The target is a nucleoid-associated protein from Bacteroidota: MFGNLMGKLQEVQQKAEEAKALLAAGRFEGKSADGRVLAIVDGNSRLIDIIIDPSCLSGNADDIQSLVKEAVVGAQQEASAAQAETMKNAAKSFLPGFPG

The starting binder is a 118-residue nanobody (VHH): QVQLQESGGGLVQAGGSLRLSCAGSGRTDSIFIMAWFRQAPGKEREFVSSIQRSGSREVYRDSVKGRFTIARDNAANAVYLQMNSLKPEDTAVYYCAAHDLAVFFTYWGQGTQVTVSS

The predicted pose of the binder on its target:
Amino acid sequence: MFGNLMGKLQEVQQKAEEAKALLAAGRFEGKSADGRVLAIVDGNSRLIDIIIDPSCLSGNADDIQSLVKEAVVGAQQEASAAQAETMKNAAKSFLPGFPG
Amino acid sequence: QVQLQESGGGLVQAGGSLRLSCAGSGRTDSIFIMAWFRQAPGKEREFVSSIQRSGSREVYRDSVKGRFTIARDNAANAVYLQMNSLKPEDTAVYYCAAHDLAVFFTYWGQGTQVTVSS
């Protein structure tokens, strides 16, 4: 008898946890349009850091909130774009000459 | 279907340098992140450094920042770890890892021993 299904499922689960851990080592940045707020997310799109230029602190809360949101969304978009680019290049390897 | 092979480990005196290499073979086009991990006897495996396929974003554990440098050569399917100013606490087996997005899978090398004597 070859290996059981439970052993194979546990192996897949362990490999998934390893992949999540490695993705957590990735770093992707986004900036507000004026460059005063920087956000950093990991490869699982989890927020790692927000860096706010002190000049933002003279503004009102709505302005700061808008800049932070812009930076965070940008960082998450950068992570997604990097993953999509990797998959696009991998797809070219499987389907050479595929009309685009 | 990715195979990883580390090299460049060895014995070095504290303050010395080593350059680790990790050569990848097989289908590497869907590899998203490559990284170095290390494991000292009796300790959990810990993250050391990573580099993304885009090539410019390098990440380091705090204890190696400024001493270790990671670089990736996509054409050679390789990643390197330059380790300067080595300390006895850097003694460990160093593993290369690669995450493949197409199959959502992490490949590991066999490891290379780094020993830093005081």

The site spans two helical stretches of the target, K15 to A25 and E78 to F94, along with a loop and strand running from G26 to E29. It mixes hydrophobic residues, such as L22, L23, F28 and M87, with alanines and charged side chains. Numbering is sequential along each chain and follows no antibody scheme.

All structures and binding effects here come from computation, with nothing measured in a lab. Each variant is built on the best design so far, the incumbent, and compared with it.

The first mutation, G55P in CDR2, is predicted to boost binding. The starting nanobody has no reliable placement on the target, whereas this variant settles with P55 against the target's F28 and E78. Proline adds a nonpolar ring and restricts a backbone that glycine leaves flexible, and either effect could help. G55P is carried forward.

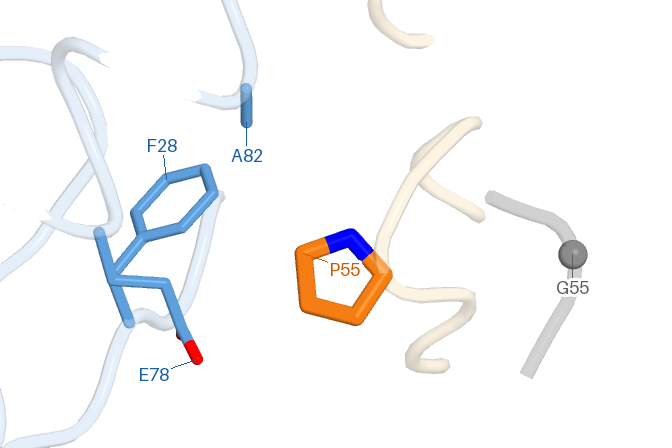
G55P beside target F28, E78 and A82, with the old binder overlaid on the new pose, the old side chain in gray, the new one in orange and target residues in blue. In every panel, a dashed line is a polar contact in that particular model; the text goes by what most predictions agree on, which may be fewer bonds.

Two positions along, R57S is predicted to diminish binding. In the incumbent, R57 lies against target R27 and E29, hydrogen-bonds to the backbone of that R27, and forms salt bridges with target E29 and E78. Serine has neither the reach nor the charge, which may be why the variant cannot be placed with confidence.

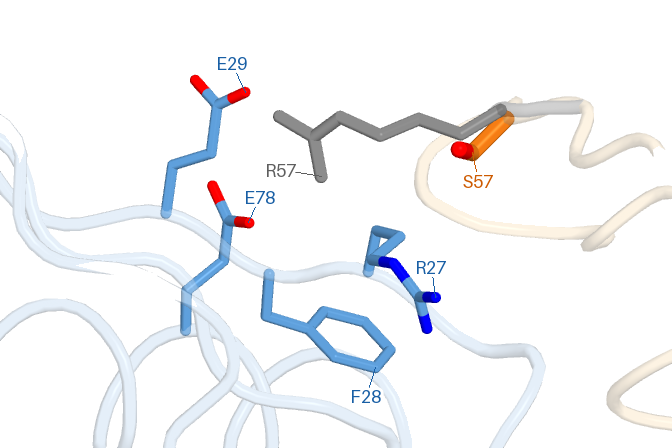
R57S overlaid on the earlier design's pose, with target R27, F28, E29 and E78.

P55D, also in CDR2, diminishes predicted binding. The proline's contacts with target F28 and E78 give way to an uncertain pose. Aspartate would loosen the backbone and put a negative charge beside an aromatic ring and a glutamate, a plausible mismatch. P55 stays.

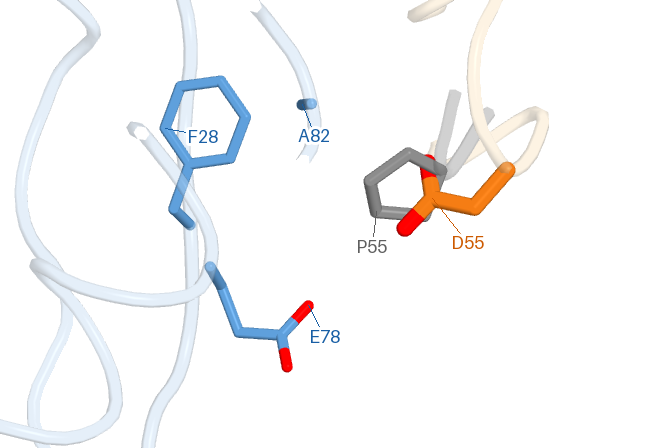
P55D with target F28, E78 and A82.

In CDR1, I33S is predicted to diminish binding sharply. The isoleucine rests on the target's L22 and L23, and with serine there the nanobody has no convincing pose. A small polar side chain probably leaves these two leucines without the hydrophobic cover they had.

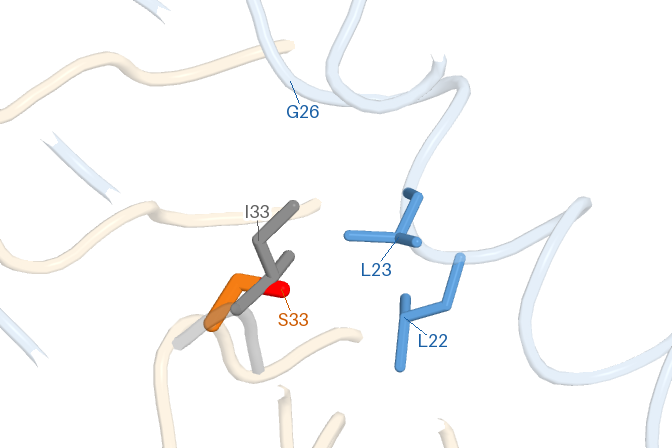
I33S overlaid on the earlier design's pose, near target L22, L23 and G26.

Back in CDR2, the prediction for R57I is diminished binding. Isoleucine offers nonpolar bulk, but its side chain cannot reproduce arginine's hydrogen bond to the target backbone or its salt bridges to target E29 and E78. As with serine, no reliable pose emerges, suggesting that hydrophobic surface is a poor substitute here.

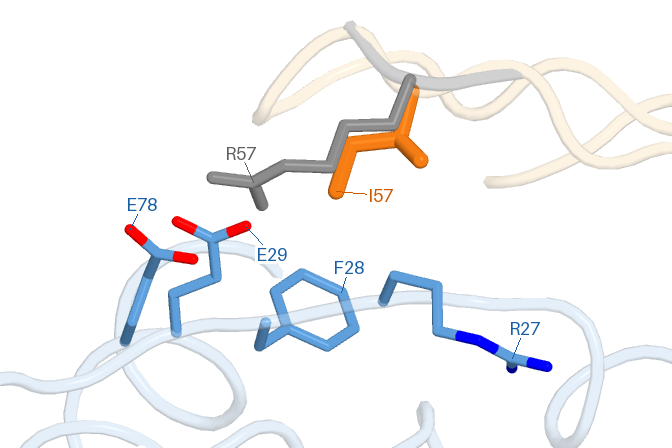
R57I superimposed on the earlier design's pose, with target R27, F28, E29 and E78.

The CDR3 mutation T106V is predicted to boost binding. Threonine only grazes target E18, A19 and L22, while valine sits snugly against them. The side chains are similar in shape, so exchanging a hydroxyl for a methyl probably suits this largely nonpolar spot. The gain comes even though binder A102 loses target M87, and binder F104 loses target A19 and L23. The incumbent becomes G55P+T106V.

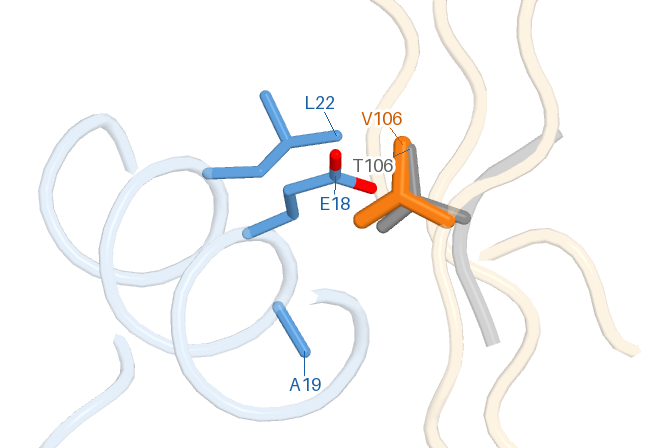
T106V with target E18, A19 and L22.

S56R in CDR2 leaves predicted binding about the same. Although the position falls between the binder's P55 and R57, neither serine nor arginine makes lasting contact with the target. The added charge appears to find no partner, and the incumbent keeps S56.

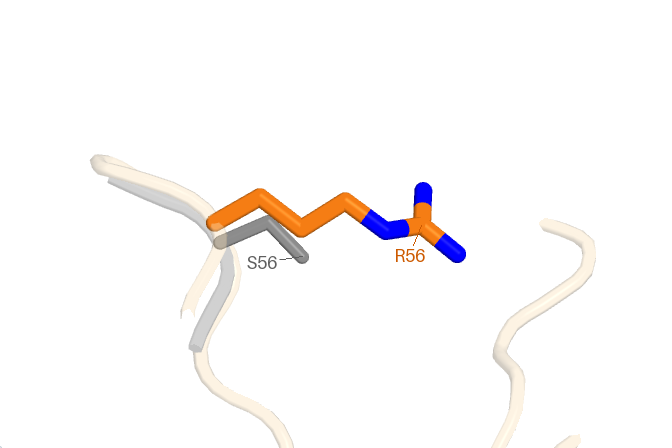
S56R, with no target residue near enough to be drawn.

Nearby, S54G is also predicted to make little difference. Serine brushes target F28 and A82, and glycine brushes only A82. Elsewhere, binder R53 gains contact with target T86 while binder P55 loses target F28. These shifts may offset each other, and the mutation is not kept.

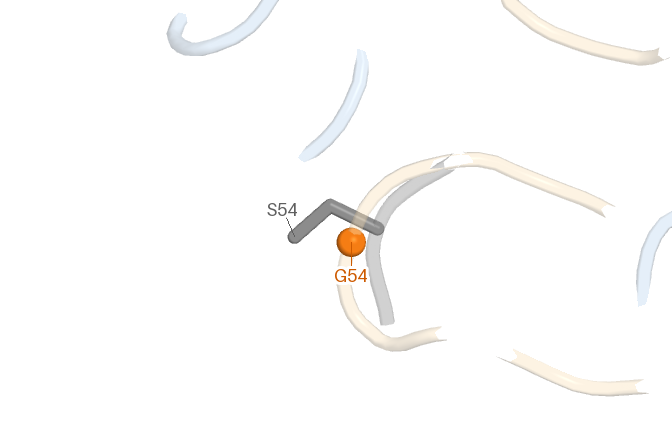
S54G, with no target residue within drawing range.

With H99S in CDR3, predicted binding is greatly diminished. The histidine covers target A19, L22 and L23, and the serine variant has no dependable placement. Removing the ring likely leaves a gap over the same leucine pair that binder I33 touches.

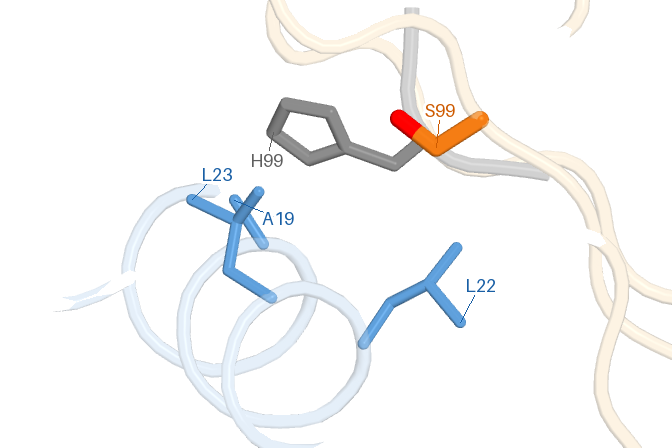
H99S with target A19, L22 and L23.

F32I, in CDR1, is predicted to diminish binding. Phenylalanine bridges two parts of the target, meeting L23 and F28 on one side and A82 and Q83 on the other. Isoleucine retains only A82 and Q83. It is still hydrophobic, but seems too short to span the space as the ring does. F32 stays.

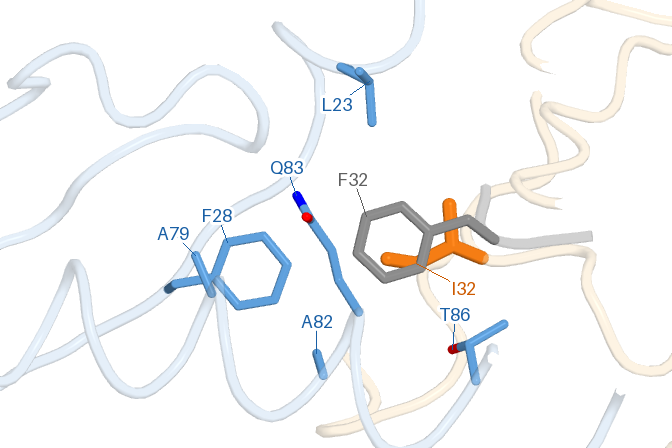
F32I among target L23, F28, A79, A82, Q83 and T86.

Next door, I33F brings a large drop in predicted binding. Where isoleucine fits against target L22 and L23, phenylalanine leaves the pose unresolved, perhaps because its ring is too bulky. Taken with I33S, this suggests that the position depends on size and shape as well as hydrophobicity.

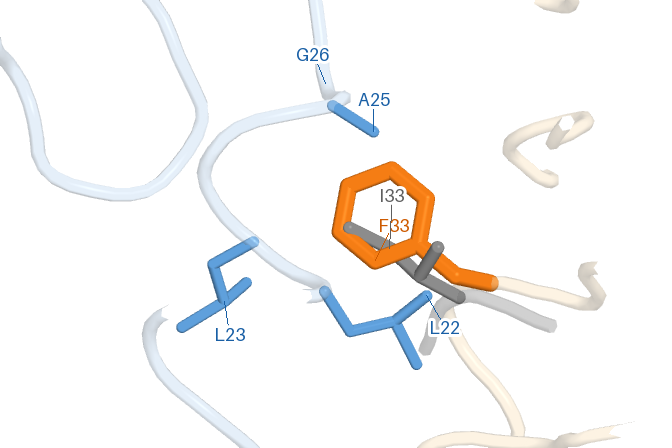
I33F with target L22, L23, A25 and G26.

H99L in CDR3 is predicted to boost binding. Leucine touches the same target residues as histidine, A19, L22 and L23, but presumably matches their nonpolar surface better while supplying the bulk that serine lacks. Binder F32 also picks up target T86, binder A102 regains target M87, and binder F104 regains target A19. The incumbent is now G55P+H99L+T106V.

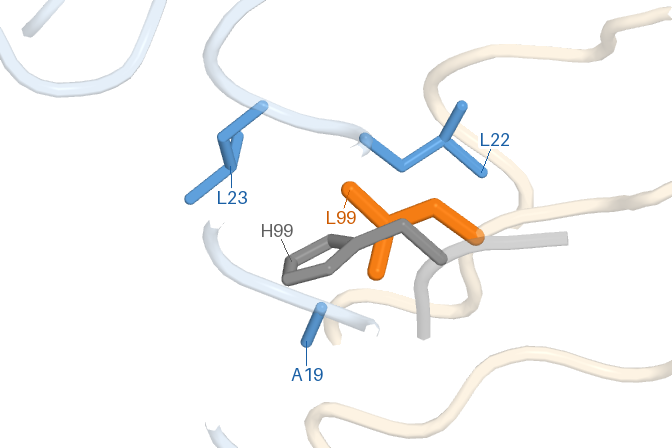
H99L beside target A19, L22 and L23.

Further along CDR3, L101F diminishes predicted binding. Leucine lies against target Q83, T86 and M87. Phenylalanine keeps Q83 and T86 but trades M87 for target L23 and A82, and binder F32 loses its contacts with target L23, Q83 and T86. The two binder rings may be competing for the same space, and L101 is retained.

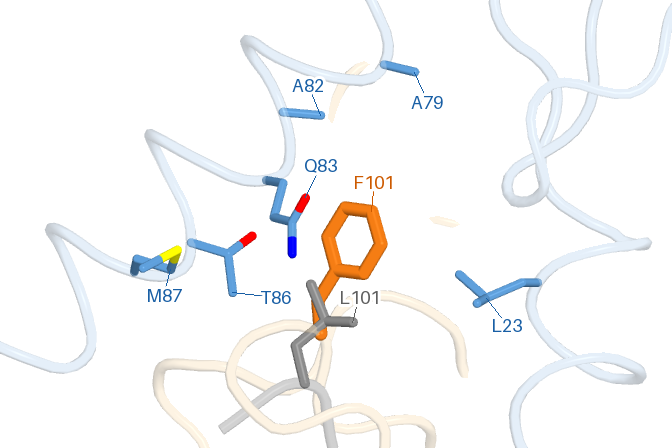
L101F among target L23, A79, A82, Q83, T86 and M87.

Predicted binding is essentially unchanged by A102I in CDR3. Alanine already touches target M87, and isoleucine does the same without finding another partner. There appears to be room for a larger side chain but little reward for it, so A102 remains.

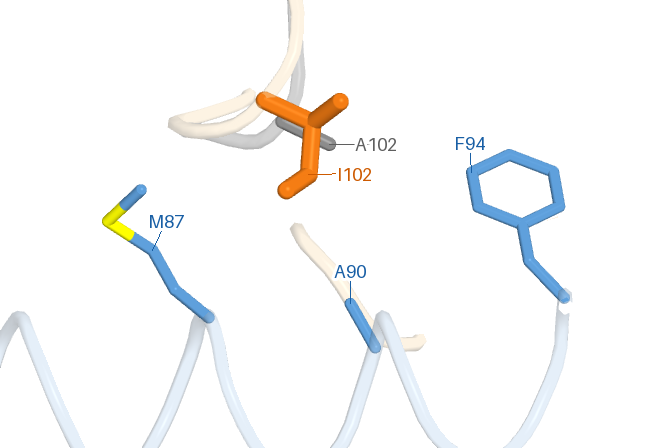
A102I with target M87, A90 and F94.

In CDR2, R57Y is predicted to diminish binding. Tyrosine preserves the packing against target R27 and E29, but gives up the backbone hydrogen bond and the salt bridges to target E29 and E78. Binder P55 also loses target E78, and binder A102 loses target M87. Alongside the serine and isoleucine results, this points to arginine's charge and hydrogen bonding as its likely advantage.

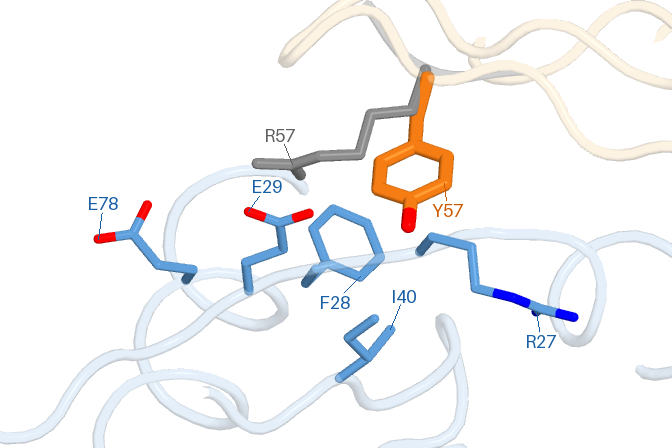
R57Y with target R27, F28, E29, I40 and E78.

F104Y in CDR3 has a roughly neutral predicted effect. Both rings contact target A16 and A19, with phenylalanine also reaching target K20 and tyrosine reaching target L23 instead. The added hydroxyl brings no evident benefit, and the incumbent keeps F104.

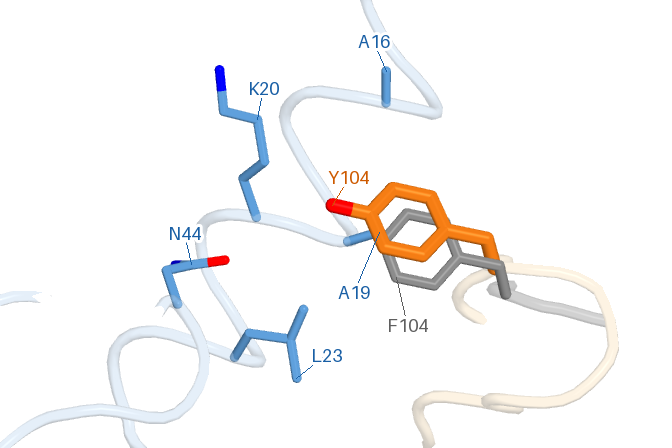
F104Y near target A16, A19, K20, L23 and N44.

A35K, in CDR1, is predicted to diminish binding severely. The alanine makes only glancing contact with target L22, yet the lysine variant has no trustworthy pose. A long, charged side chain probably cannot be accommodated beside that leucine. A residue that makes little contact may still need to stay small.

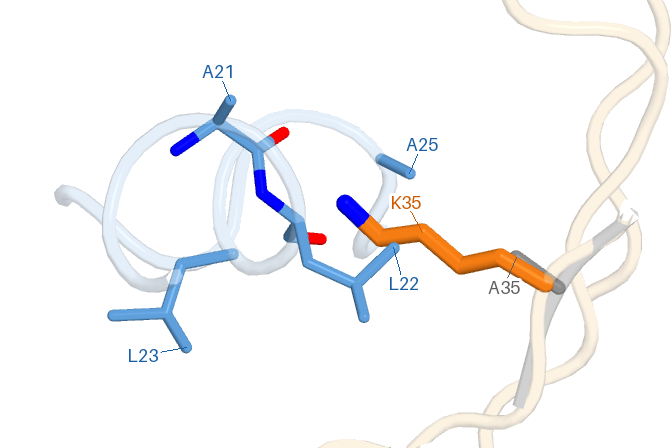
A35K overlaid on the earlier design's pose, with target A21, L22, L23 and A25.

The best design overall is G55P+H99L+T106V. It is predicted to bind far better than the starting nanobody, with moderate confidence in the modelled interface.

Its sequence is: QVQLQESGGGLVQAGGSLRLSCAGSGRTDSIFIMAWFRQAPGKEREFVSSIQRSPSREVYRDSVKGRFTIARDNAANAVYLQMNSLKPEDTAVYYCAALDLAVFFVYWGQGTQVTVSS

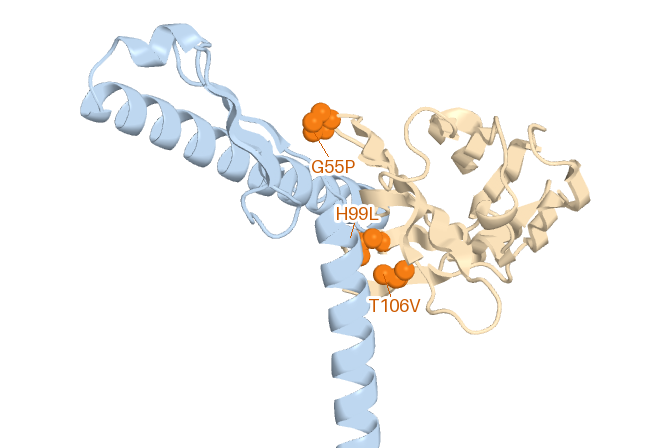
The whole final complex, with the target in pale blue, the binder in pale orange and the side chains of G55P, H99L and T106V as orange spheres.

What the predictions favor against this target is, first, well-fitted hydrophobic cover for its A19, L22 and L23. The binder supplies this through I33, L99 and V106, with framework F37 also meeting target L22. Medium-sized aliphatic side chains do best among those tried: isoleucine at 33, leucine at 99 and valine at 106. Beside them, binder position 104 accepts either phenylalanine or tyrosine.

Toward the target's other helix, the predictions favor an aromatic ring at binder position 32, linking target L23 and F28 to A82, Q83 and T86, with leucine at binder position 101 reaching target M87. In CDR2 they favor proline at 55, against target F28 and E78, and arginine at 57, whose long, positively charged side chain pairs with target E29 and E78 and hydrogen-bonds to the backbone of target R27. Modelled hydrogen bonds from binder D29, Q52 and W108 to target S93, the R27 backbone and E18, respectively, add to the interface, though no variant tests them.

The changes to avoid, on these predictions, are serine at binder positions 33 or 99, phenylalanine at 33 or 101, isoleucine at 32, lysine at 35, aspartate at 55, and neutral replacements for R57. The mutations tried at 54, 56, 102 and 104 make little difference. The predicted gains come from compact nonpolar side chains placed directly against the target's surface.